# Designing a minibinder against an archaeal DUF2283 domain protein

A phenylalanine sits on a strand at one edge of this binding site, with a lysine and a glutamate in the loop beside it. A binder must cover its broad aromatic face while coping with the charges next door. The target is a DUF2283 domain-containing protein from Archaea, and the sequence used may be only one domain of it. The binder is a 75-residue minibinder built from helices.

No binding was measured here: every structure and every outcome below is a computed prediction.

Target sequence: MENKNFSYDSYSDSLIIINRQENEIVRKNFEVGDIIFSLTGKGKIVGIEIREFSSFLESCNLDSKIAETLSSVEFIINVKKEAIFSVLKIGFLQGNVEVTKNIPLVMPLINQ

Starting binder: GLSLEEKFVKAVEKNKLDEKKKQEMKEELEAVHPSFKYMAKLPAEKAVLAILEAAPEFSEEVAEKAEEILKKYSQ

Backbone model:
């Protein structure tokens, strides 16, 4: 069984990343631009959706076709004093070779 | 040395930056990297602080562009 923590739907153009334990419950969502965070009651981020993911890639000067060949996705979150610093790590296929890109992001603090 | 955000705070304390300049500075900083657009809804001073704190962690090029903008508005 494939153990993937993400899914990309080309019809909706949405990337969904799940980092939720089996017994964790999403209590609220919080939107920042095209990014939706899913949070537990204690404010732990356990899910992330990036809408219009092809446009997101283009805004970062990346080929939008990357979305069609994703092989891995990791979203690393570091909460700082004035903002959330994060890195979206994506792996994708270019031909038969796996390529990795790190996309840095800074976002406003989420009320937790 | 002083961080970029510390230099900005000192410039504000010395009355070198009025609200118009802070807003103009925010707009220039938002253009340095696509991720900085997520700061658009913050008040100008907070947006500038967040971007200046983040810029060195992105890359040396991003940090240099942010510093150029800070120097431009702190003269």
């Amino acid at each position: 069984m494939e153990n993937k923590n993400f899914s990309y739907d080309s019809y909706s153009d949405s990337l969904i990343i799940i980092n939720r334990q089996e017994n964790e419950i999403v209590r609220k969502n919080f939107e920042v631009g095209d990014i939706i965070f899913s949070l537990t009651g204690k404010g732990k981020i356990v899910g992330i959706e990036i809408r219009e993911f092809s446009s997101f890639l283009e805004s970062c000067n990346l080929d939008s076709k990357i979305a069609e060949t994703l092989s891995s996705v990791e979203f690393i979150i570091n909460v700082k004093k004035e903002a959330i610093f994060s890195v979206l790590k994506i792996g994708f296929l270019q031909g038969n070779v796996e390529v990795t890109k790190n996309i840095p992001l800074v976002m406003p603090l989420i009320n937790q | 040395g002083l961080s970029l955000e510390e230099k900005f705070v000192k410039a504000v304390e010395k009355n070198k930056l009025d609200e118009k300049k802070k807003q103009e500075m925010k707009e220039e900083l938002e253009a340095v990297h696509p991720s900085f657009k997520y700061m658009a809804k913050l008040p100008a001073e907070k947006a500038v602080l967040a971007i200046l704190e983040a810029a060195p962690e992105f890359s040396e090029e991003v940090a240099e562009k942010a510093e150029e903008i800070l120097k431009k508005y702190s003269q």

The phenylalanine is the target's Phe85, and its charged neighbors are Lys80 and Glu82. The rest of the site is mostly greasy. One strand runs through Ile103, Pro104, Leu105, Val106, Met107 and Pro108, with Val32 and Ile35 nearby and Phe56, Ser59 and Cys60 on a helix. Asp34, in a loop, adds a negative charge.

The starting binder had no reliable predicted pose, so its contacts could not be read. It was the first parent. Each mutant below was compared with the parent of the moment and replaced it only if it ranked better.

## P34L

Pro34 lies in the binder's loop between helices 2 and 3. What it touched in the parent is unknown, because the pose was unreliable. The mutation swapped a rigid ring for a flexible, greasy side chain.

The mutant ranked worse, and the starting design remained the parent. Leu34 had no dependable pose either, so the contacts cannot explain the result. Leucine gives up proline's stiffness, which may matter in a loop.

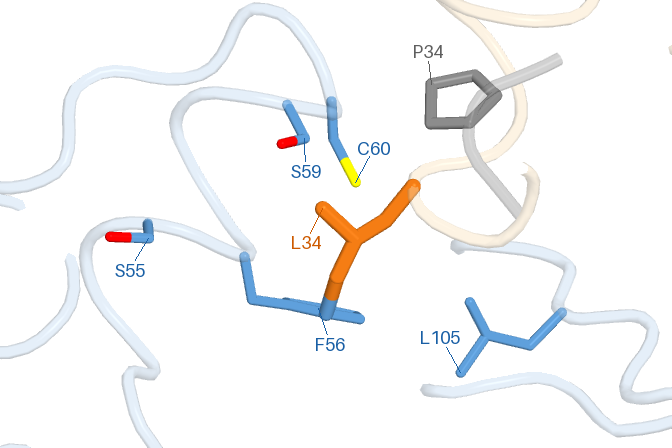
P34L on the binder, with the old side chain in gray, the new one in orange and target residues Ser55, Phe56, Ser59, Cys60 and Leu105 in blue. Only one of the repeated predictions is pictured each time, with dashes for its possible hydrogen bonds; the description keeps to bonds found in a majority of the models.

## S35M

The next residue in the same loop, Ser35, is small and polar. Its contacts in the parent were also unknown. Methionine is longer, flexible and nonpolar.

This mutation was predicted to boost binding by a large margin, and the mutant became the new parent. The model now settled on a confident pose, with Met35 nestled against the target's Phe56, Cys60, Ile103, Pro104 and Leu105. The likely reason is that a long, greasy side chain suits this nonpolar pocket better than a small hydroxyl does.

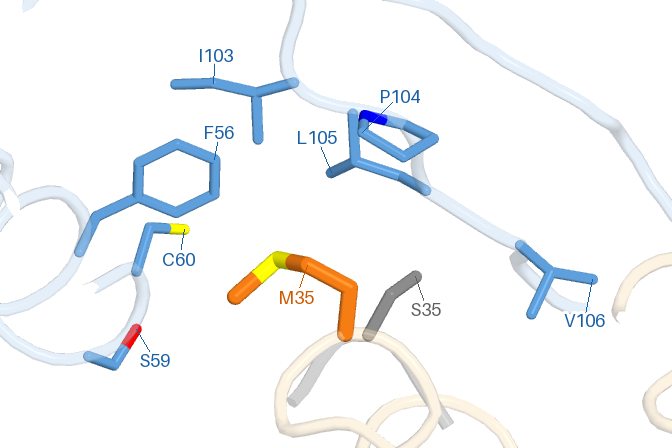
S35M on the binder, shown with target residues Phe56, Ser59, Cys60, Ile103, Pro104, Leu105 and Val106.

## A31K

Ala31 sits near the end of the binder's helix 2 and had no lasting contact with the target in the parent. The mutation replaced its small methyl group with a long, positively charged chain.

Predicted affinity was far lower, and the parent stayed. The confident pose was gone, so there are no new contacts to interpret. Since Ala31 did not touch the target, the interface does not explain the loss; a bulky charge may have disturbed the binder itself.

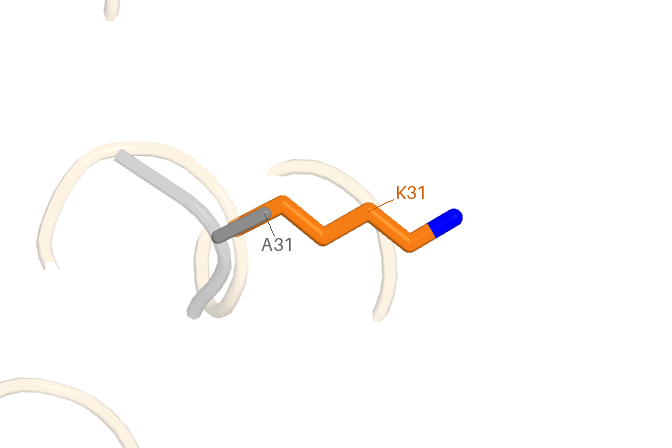
A31K on helix 2 of the binder, with no target residue close enough to be drawn.

## E64K

Glu64 is on the binder's helix 4, away from the target. The mutation reversed its charge.

The mutant was predicted to bind worse, and the parent was kept. Lys64 made no lasting contact either, but changes appeared elsewhere. The binder's Lys37 lost its salt bridge with the target's Asp34, and the binder's Tyr38 no longer rested against Asp34 and Leu105. Those losses fit the lower ranking, though the contacts don't show how so distant a mutation caused them.

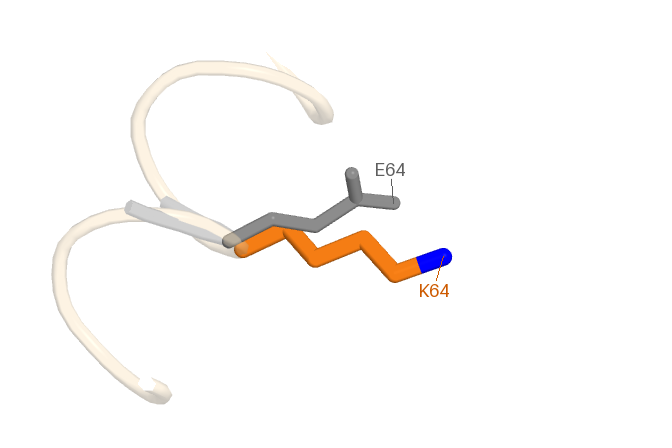
E64K on helix 4 of the binder, with no target residue close enough to be drawn.

## K22L

Lys22, on the binder's helix 2, also had no lasting contact with the target. Leucine removes its charge and puts a greasy side chain in its place.

This was predicted to be deleterious, so the parent did not change. Leu22 still reached nothing on the target. Elsewhere, the binder's Glu57 gained a salt bridge with the target's Lys80, and Phe58 moved against Phe85. In exchange, the Lys37 salt bridge with Asp34 and Tyr38's contacts with Asp34 and Leu105 disappeared. The losses may have outweighed the gains.

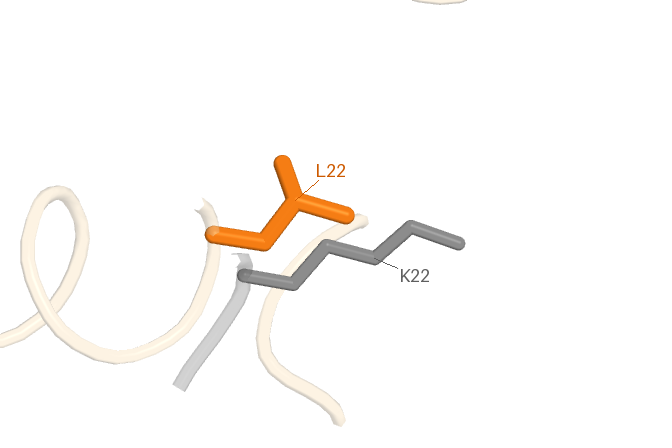
K22L on helix 2 of the binder, with no target residue close enough to be drawn.

## K37D/M39D/E53D

Three interface residues changed together. In the parent, Lys37 formed a salt bridge with the target's Asp34, and Met39 lay against Val106, Met107 and Pro108. Both are in the loop. Glu53, on helix 3, covered part of Phe85. All three became aspartate.

The mutant ranked far worse, and the parent held its place. No dependable pose remained. Asp37 would bring a negative charge toward Asp34, and Asp39 would set another against a greasy strand; both are plausible causes, but the mutations were not tested separately.

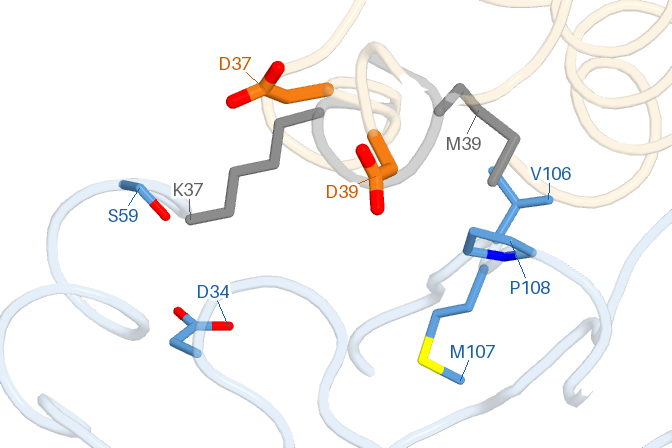
K37D and M39D laid onto the parent's pose, with target residues Asp34, Ser59, Val106, Met107 and Pro108.

## Y38F/M39Q/L42E

All three positions are in the binder's loop. Tyr38 lay against the target's Val32, Asp34, Ile35, Leu105 and Met107, and also hydrogen-bonded to Asp34. Met39 covered Val106, Met107 and Pro108, while Leu42 touched Pro108. The mutations removed a hydroxyl, made one greasy side chain polar and gave another a negative charge.

Predicted binding fell sharply, and the parent was retained. The pose could no longer be trusted, so the new contacts are unknown. Putting polar and charged groups against Val106, Met107 and Pro108 probably hurt, but the share of each mutation is unresolved.

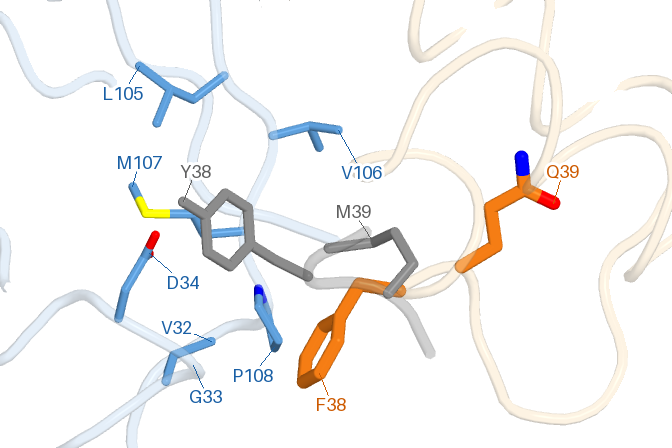
Y38F and M39Q laid onto the parent's pose, with target residues Val32, Gly33, Asp34, Leu105, Val106, Met107 and Pro108.

## Y38F/A50I/F58V

Tyr38 had the contacts just described. Ala50, on helix 3, made only fleeting contact with the target's Glu82, Ala83, Phe85 and Val106. Phe58, at the far end of that helix, covered Pro104, Leu105 and Val106. The mutations removed the tyrosine's hydroxyl, enlarged the alanine and shrank the phenylalanine.

The mutant ranked worse, though it kept a readable pose, and the parent stayed. Phe38 still lay against Val32, Ile35, Leu105 and Met107 but lost its contacts with Asp34. Ile50 settled against Ala83, while Val58 had no lasting contact. Met35 also let go of Phe56 and Cys60, and the Lys37 salt bridge was lost. Valine is probably too small to replace Phe58's aromatic ring, though the three mutations cannot be told apart.

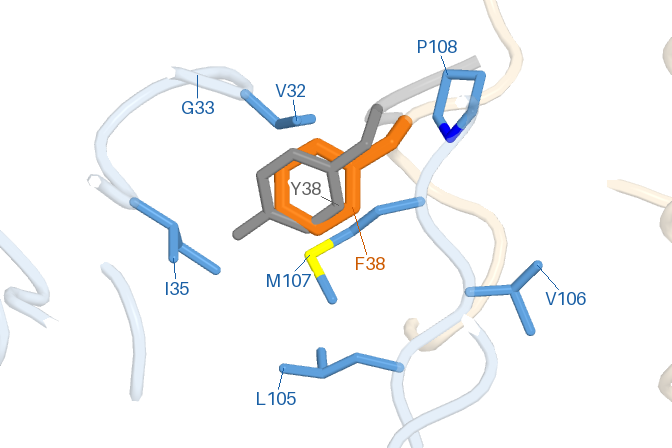
Y38F on the binder, with target residues Val32, Gly33, Ile35, Leu105, Val106, Met107 and Pro108.

## K37H/E57L/F58Y

Here Lys37, the partner of the target's Asp34, became histidine. Glu57, which lay against Phe85 from helix 3, became leucine. Phe58, seated on Pro104, Leu105 and Val106, gained a hydroxyl as tyrosine.

The combination was predicted to diminish binding severely, and the parent survived again. With no reliable pose, the new contacts are unknown. Histidine carries a positive charge less dependably than lysine, which may have weakened the pairing with Asp34, but any of the three mutations could be responsible.

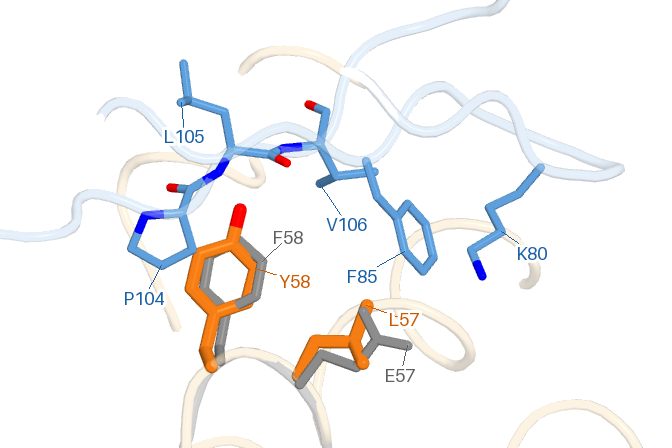
E57L and F58Y laid onto the parent's pose, with target residues Lys80, Phe85, Pro104, Leu105 and Val106.

## V48I

Val48 is on the binder's helix 3 but had no lasting contact with the target. Isoleucine is only slightly larger and just as greasy.

The mutation was predicted to be neutral, and the parent was not replaced. Ile48 also stayed clear of the target. So small a change away from the interface would be expected to matter little.

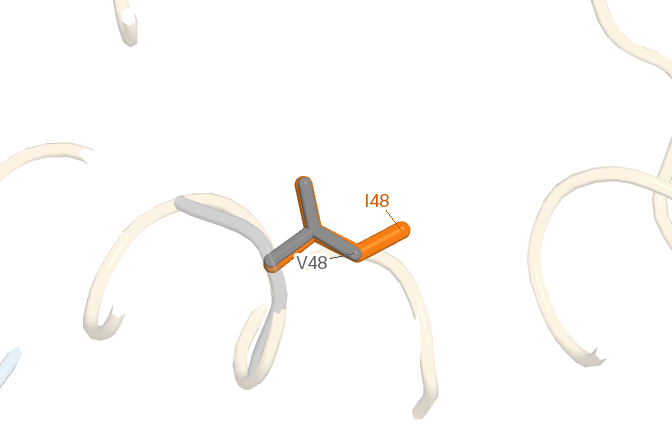
V48I on helix 3 of the binder, with no target residue close enough to be drawn.

## L49I/E53K/E57G

Three helix 3 residues changed at once. Leu49 rested against the target's Glu82, while Glu53 and Glu57 both lay against Phe85. Leucine became its branched isomer, Glu53 reversed its charge, and Glu57 lost its side chain altogether.

Predicted affinity was much lower, so the parent remained. The confident pose vanished. Glycine has no side chain with which to cover Phe85, which may have contributed, but the trial does not separate the three mutations.

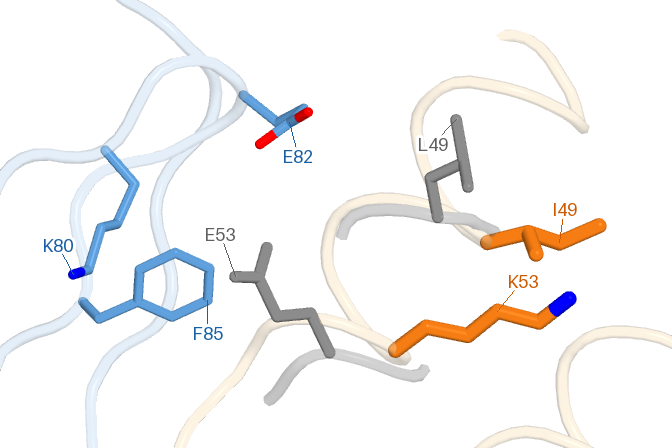
L49I and E53K on helix 3 of the binder, with target residues Lys80, Glu82 and Phe85.

## I51M

Ile51, also on helix 3, had no lasting contact with the target. Methionine is similarly greasy but more flexible.

On its own, this mutation was predicted to be strongly deleterious, and the parent was unchanged. Met51 came without a trustworthy pose. The parent's contacts offer no explanation for so large an effect.

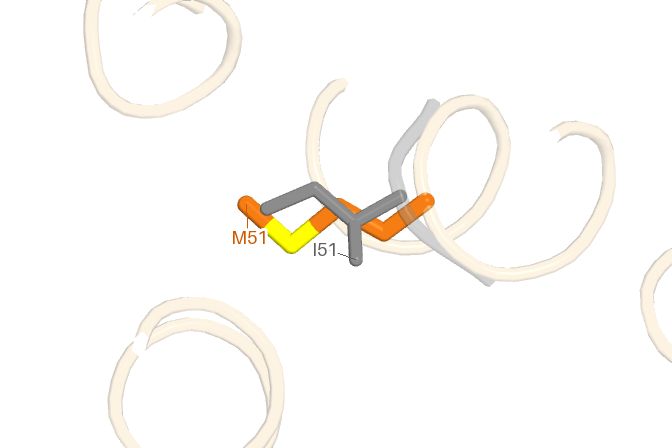
I51M on helix 3 of the binder, with no target residue close enough to be drawn.

## E30K/A50I/I51M

This mutant combined a charge reversal at Glu30 on helix 2 with two helix 3 mutations, A50I and I51M. Glu30 and Ile51 had no lasting contact with the target, and Ala50 had only its fleeting ones.

The trio ranked far better and became the new parent. Ile50 now sat firmly against the target's Ala83, while Lys30 and Met51 stayed clear of the target. Tyr38 lost its contact with Leu105. Isoleucine's larger greasy surface may have helped near Ala83, but the credit belongs to the combination: I51M had failed alone, and A50I had been part of a worse-ranked mutant.

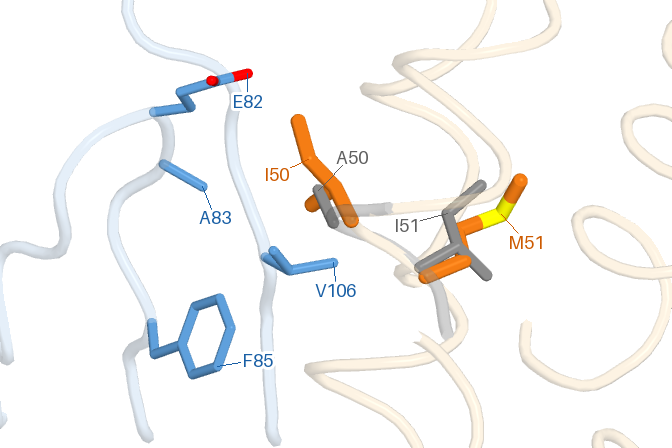
A50I and I51M on helix 3 of the binder, with target residues Glu82, Ala83, Phe85 and Val106.

## F36K

Phe36, in the binder's loop, lay against the target's Val106. Lysine replaced its aromatic ring with a charged chain.

The mutant was predicted to bind far worse, leaving the parent in place. No reliable pose survived. A charge is a poor substitute for an aromatic ring against a greasy valine, which is the likely reason.

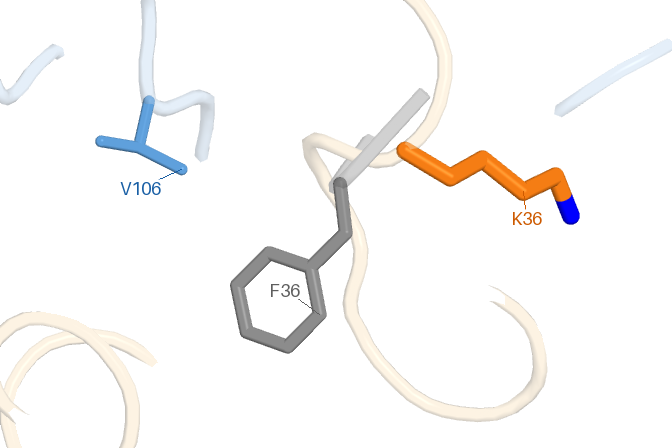
F36K laid onto the parent's pose, with target residue Val106.

## Y38F/I50A/E53M

In this parent, Tyr38 lay against the target's Val32, Gly33, Ile35 and Met107. Ile50 touched Ala83, and Glu53 covered part of Phe85. The mutations removed the tyrosine's hydroxyl, returned position 50 to alanine and replaced a charged side chain with a greasy one.

Together they were predicted to be highly deleterious, and the parent was kept. The pose was no longer dependable. Alanine offers less surface to Ala83, one possible cause among three.

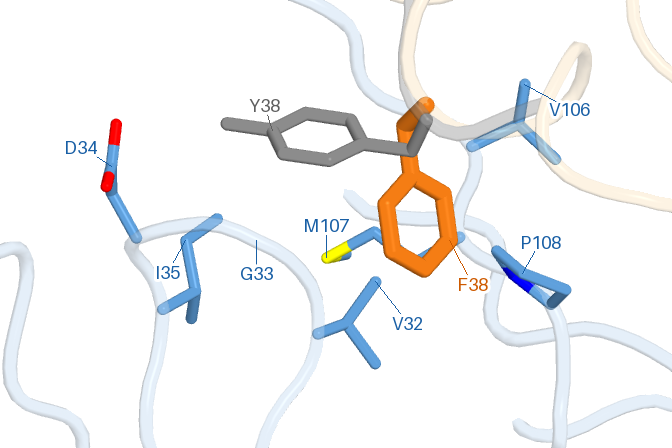
Y38F laid onto the parent's pose, with target residues Val32, Gly33, Asp34, Ile35, Val106, Met107 and Pro108.

## F36N/L42N/E53R

Phe36 and Leu42, in the loop, touched the target's Val106 and Pro108. Glu53, on helix 3, lay against Phe85. Asparagine replaced the first two, and arginine reversed the charge of the third.

This mutant also ranked far worse, and the parent stood. Its pose was unreliable. Two polar side chains facing a greasy strand probably cost binding, although the arginine may have done harm too.

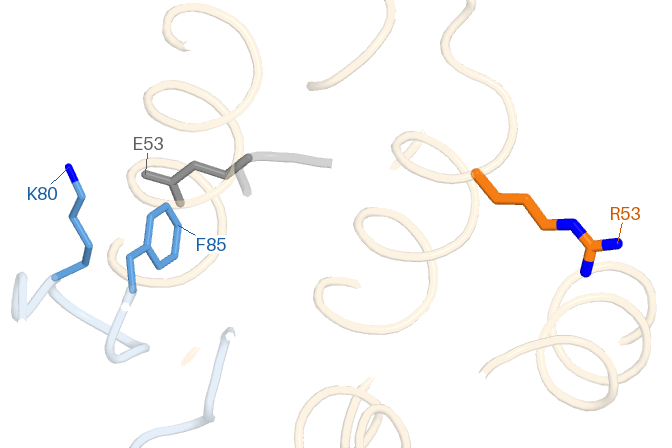
E53R laid onto the parent's pose, with target residues Lys80 and Phe85.

## The best design

The best design overall was the S35M parent carrying E30K/A50I/I51M. It ranked far better than the starting binder, with a confident predicted interface.

Final binder: GLSLEEKFVKAVEKNKLDEKKKQEMKEELKAVHPMFKYMAKLPAEKAVLIMLEAAPEFSEEVAEKAEEILKKYSQ

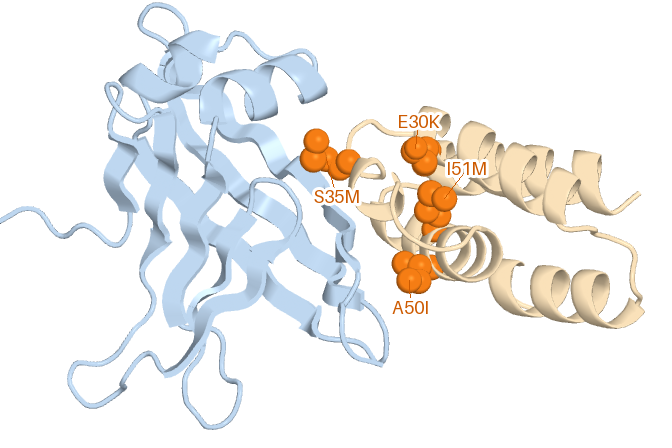
The whole final complex, with the target in pale blue, the binder in pale orange and the side chains that differ from the start as orange spheres.

## What this target wants from a binder

The predictions favor a greasy loop between helices 2 and 3. Position 35 has the clearest support: methionine, tested alone, brought a large gain by filling the pocket around the target's Phe56, Cys60, Ile103, Pro104 and Leu105. Position 36 favors an aromatic side chain against Val106, since lysine alone was very damaging there. Methionine at 39 and leucine at 42 suit Val106, Met107 and Pro108. Polar or charged replacements at both sat only in poor mutants, though always alongside other mutations.

Tyrosine is the safer choice at 38. Phenylalanine kept much of the packing in one mutant, but every mutant containing it ranked worse, always with companions. Lysine at 37 can pair with the target's Asp34, yet that salt bridge is absent from the final predicted interface, so it looks helpful rather than essential.

On helix 3, the predictions favor keeping phenylalanine at 58 against Pro104, Leu105 and Val106, and glutamates at 53 and 57 beside Phe85. Every replacement tried at these positions came in a losing combination, so the evidence is suggestive only. Isoleucine at 50 can reach Ala83, but its benefit was seen only together with E30K and I51M.

The things to avoid are charges or small polar groups facing the greasy strand, and the assumption that residues away from the target are free to change. A31K and I51M were each very damaging alone without any lasting contact to lose, while V48I made no real difference.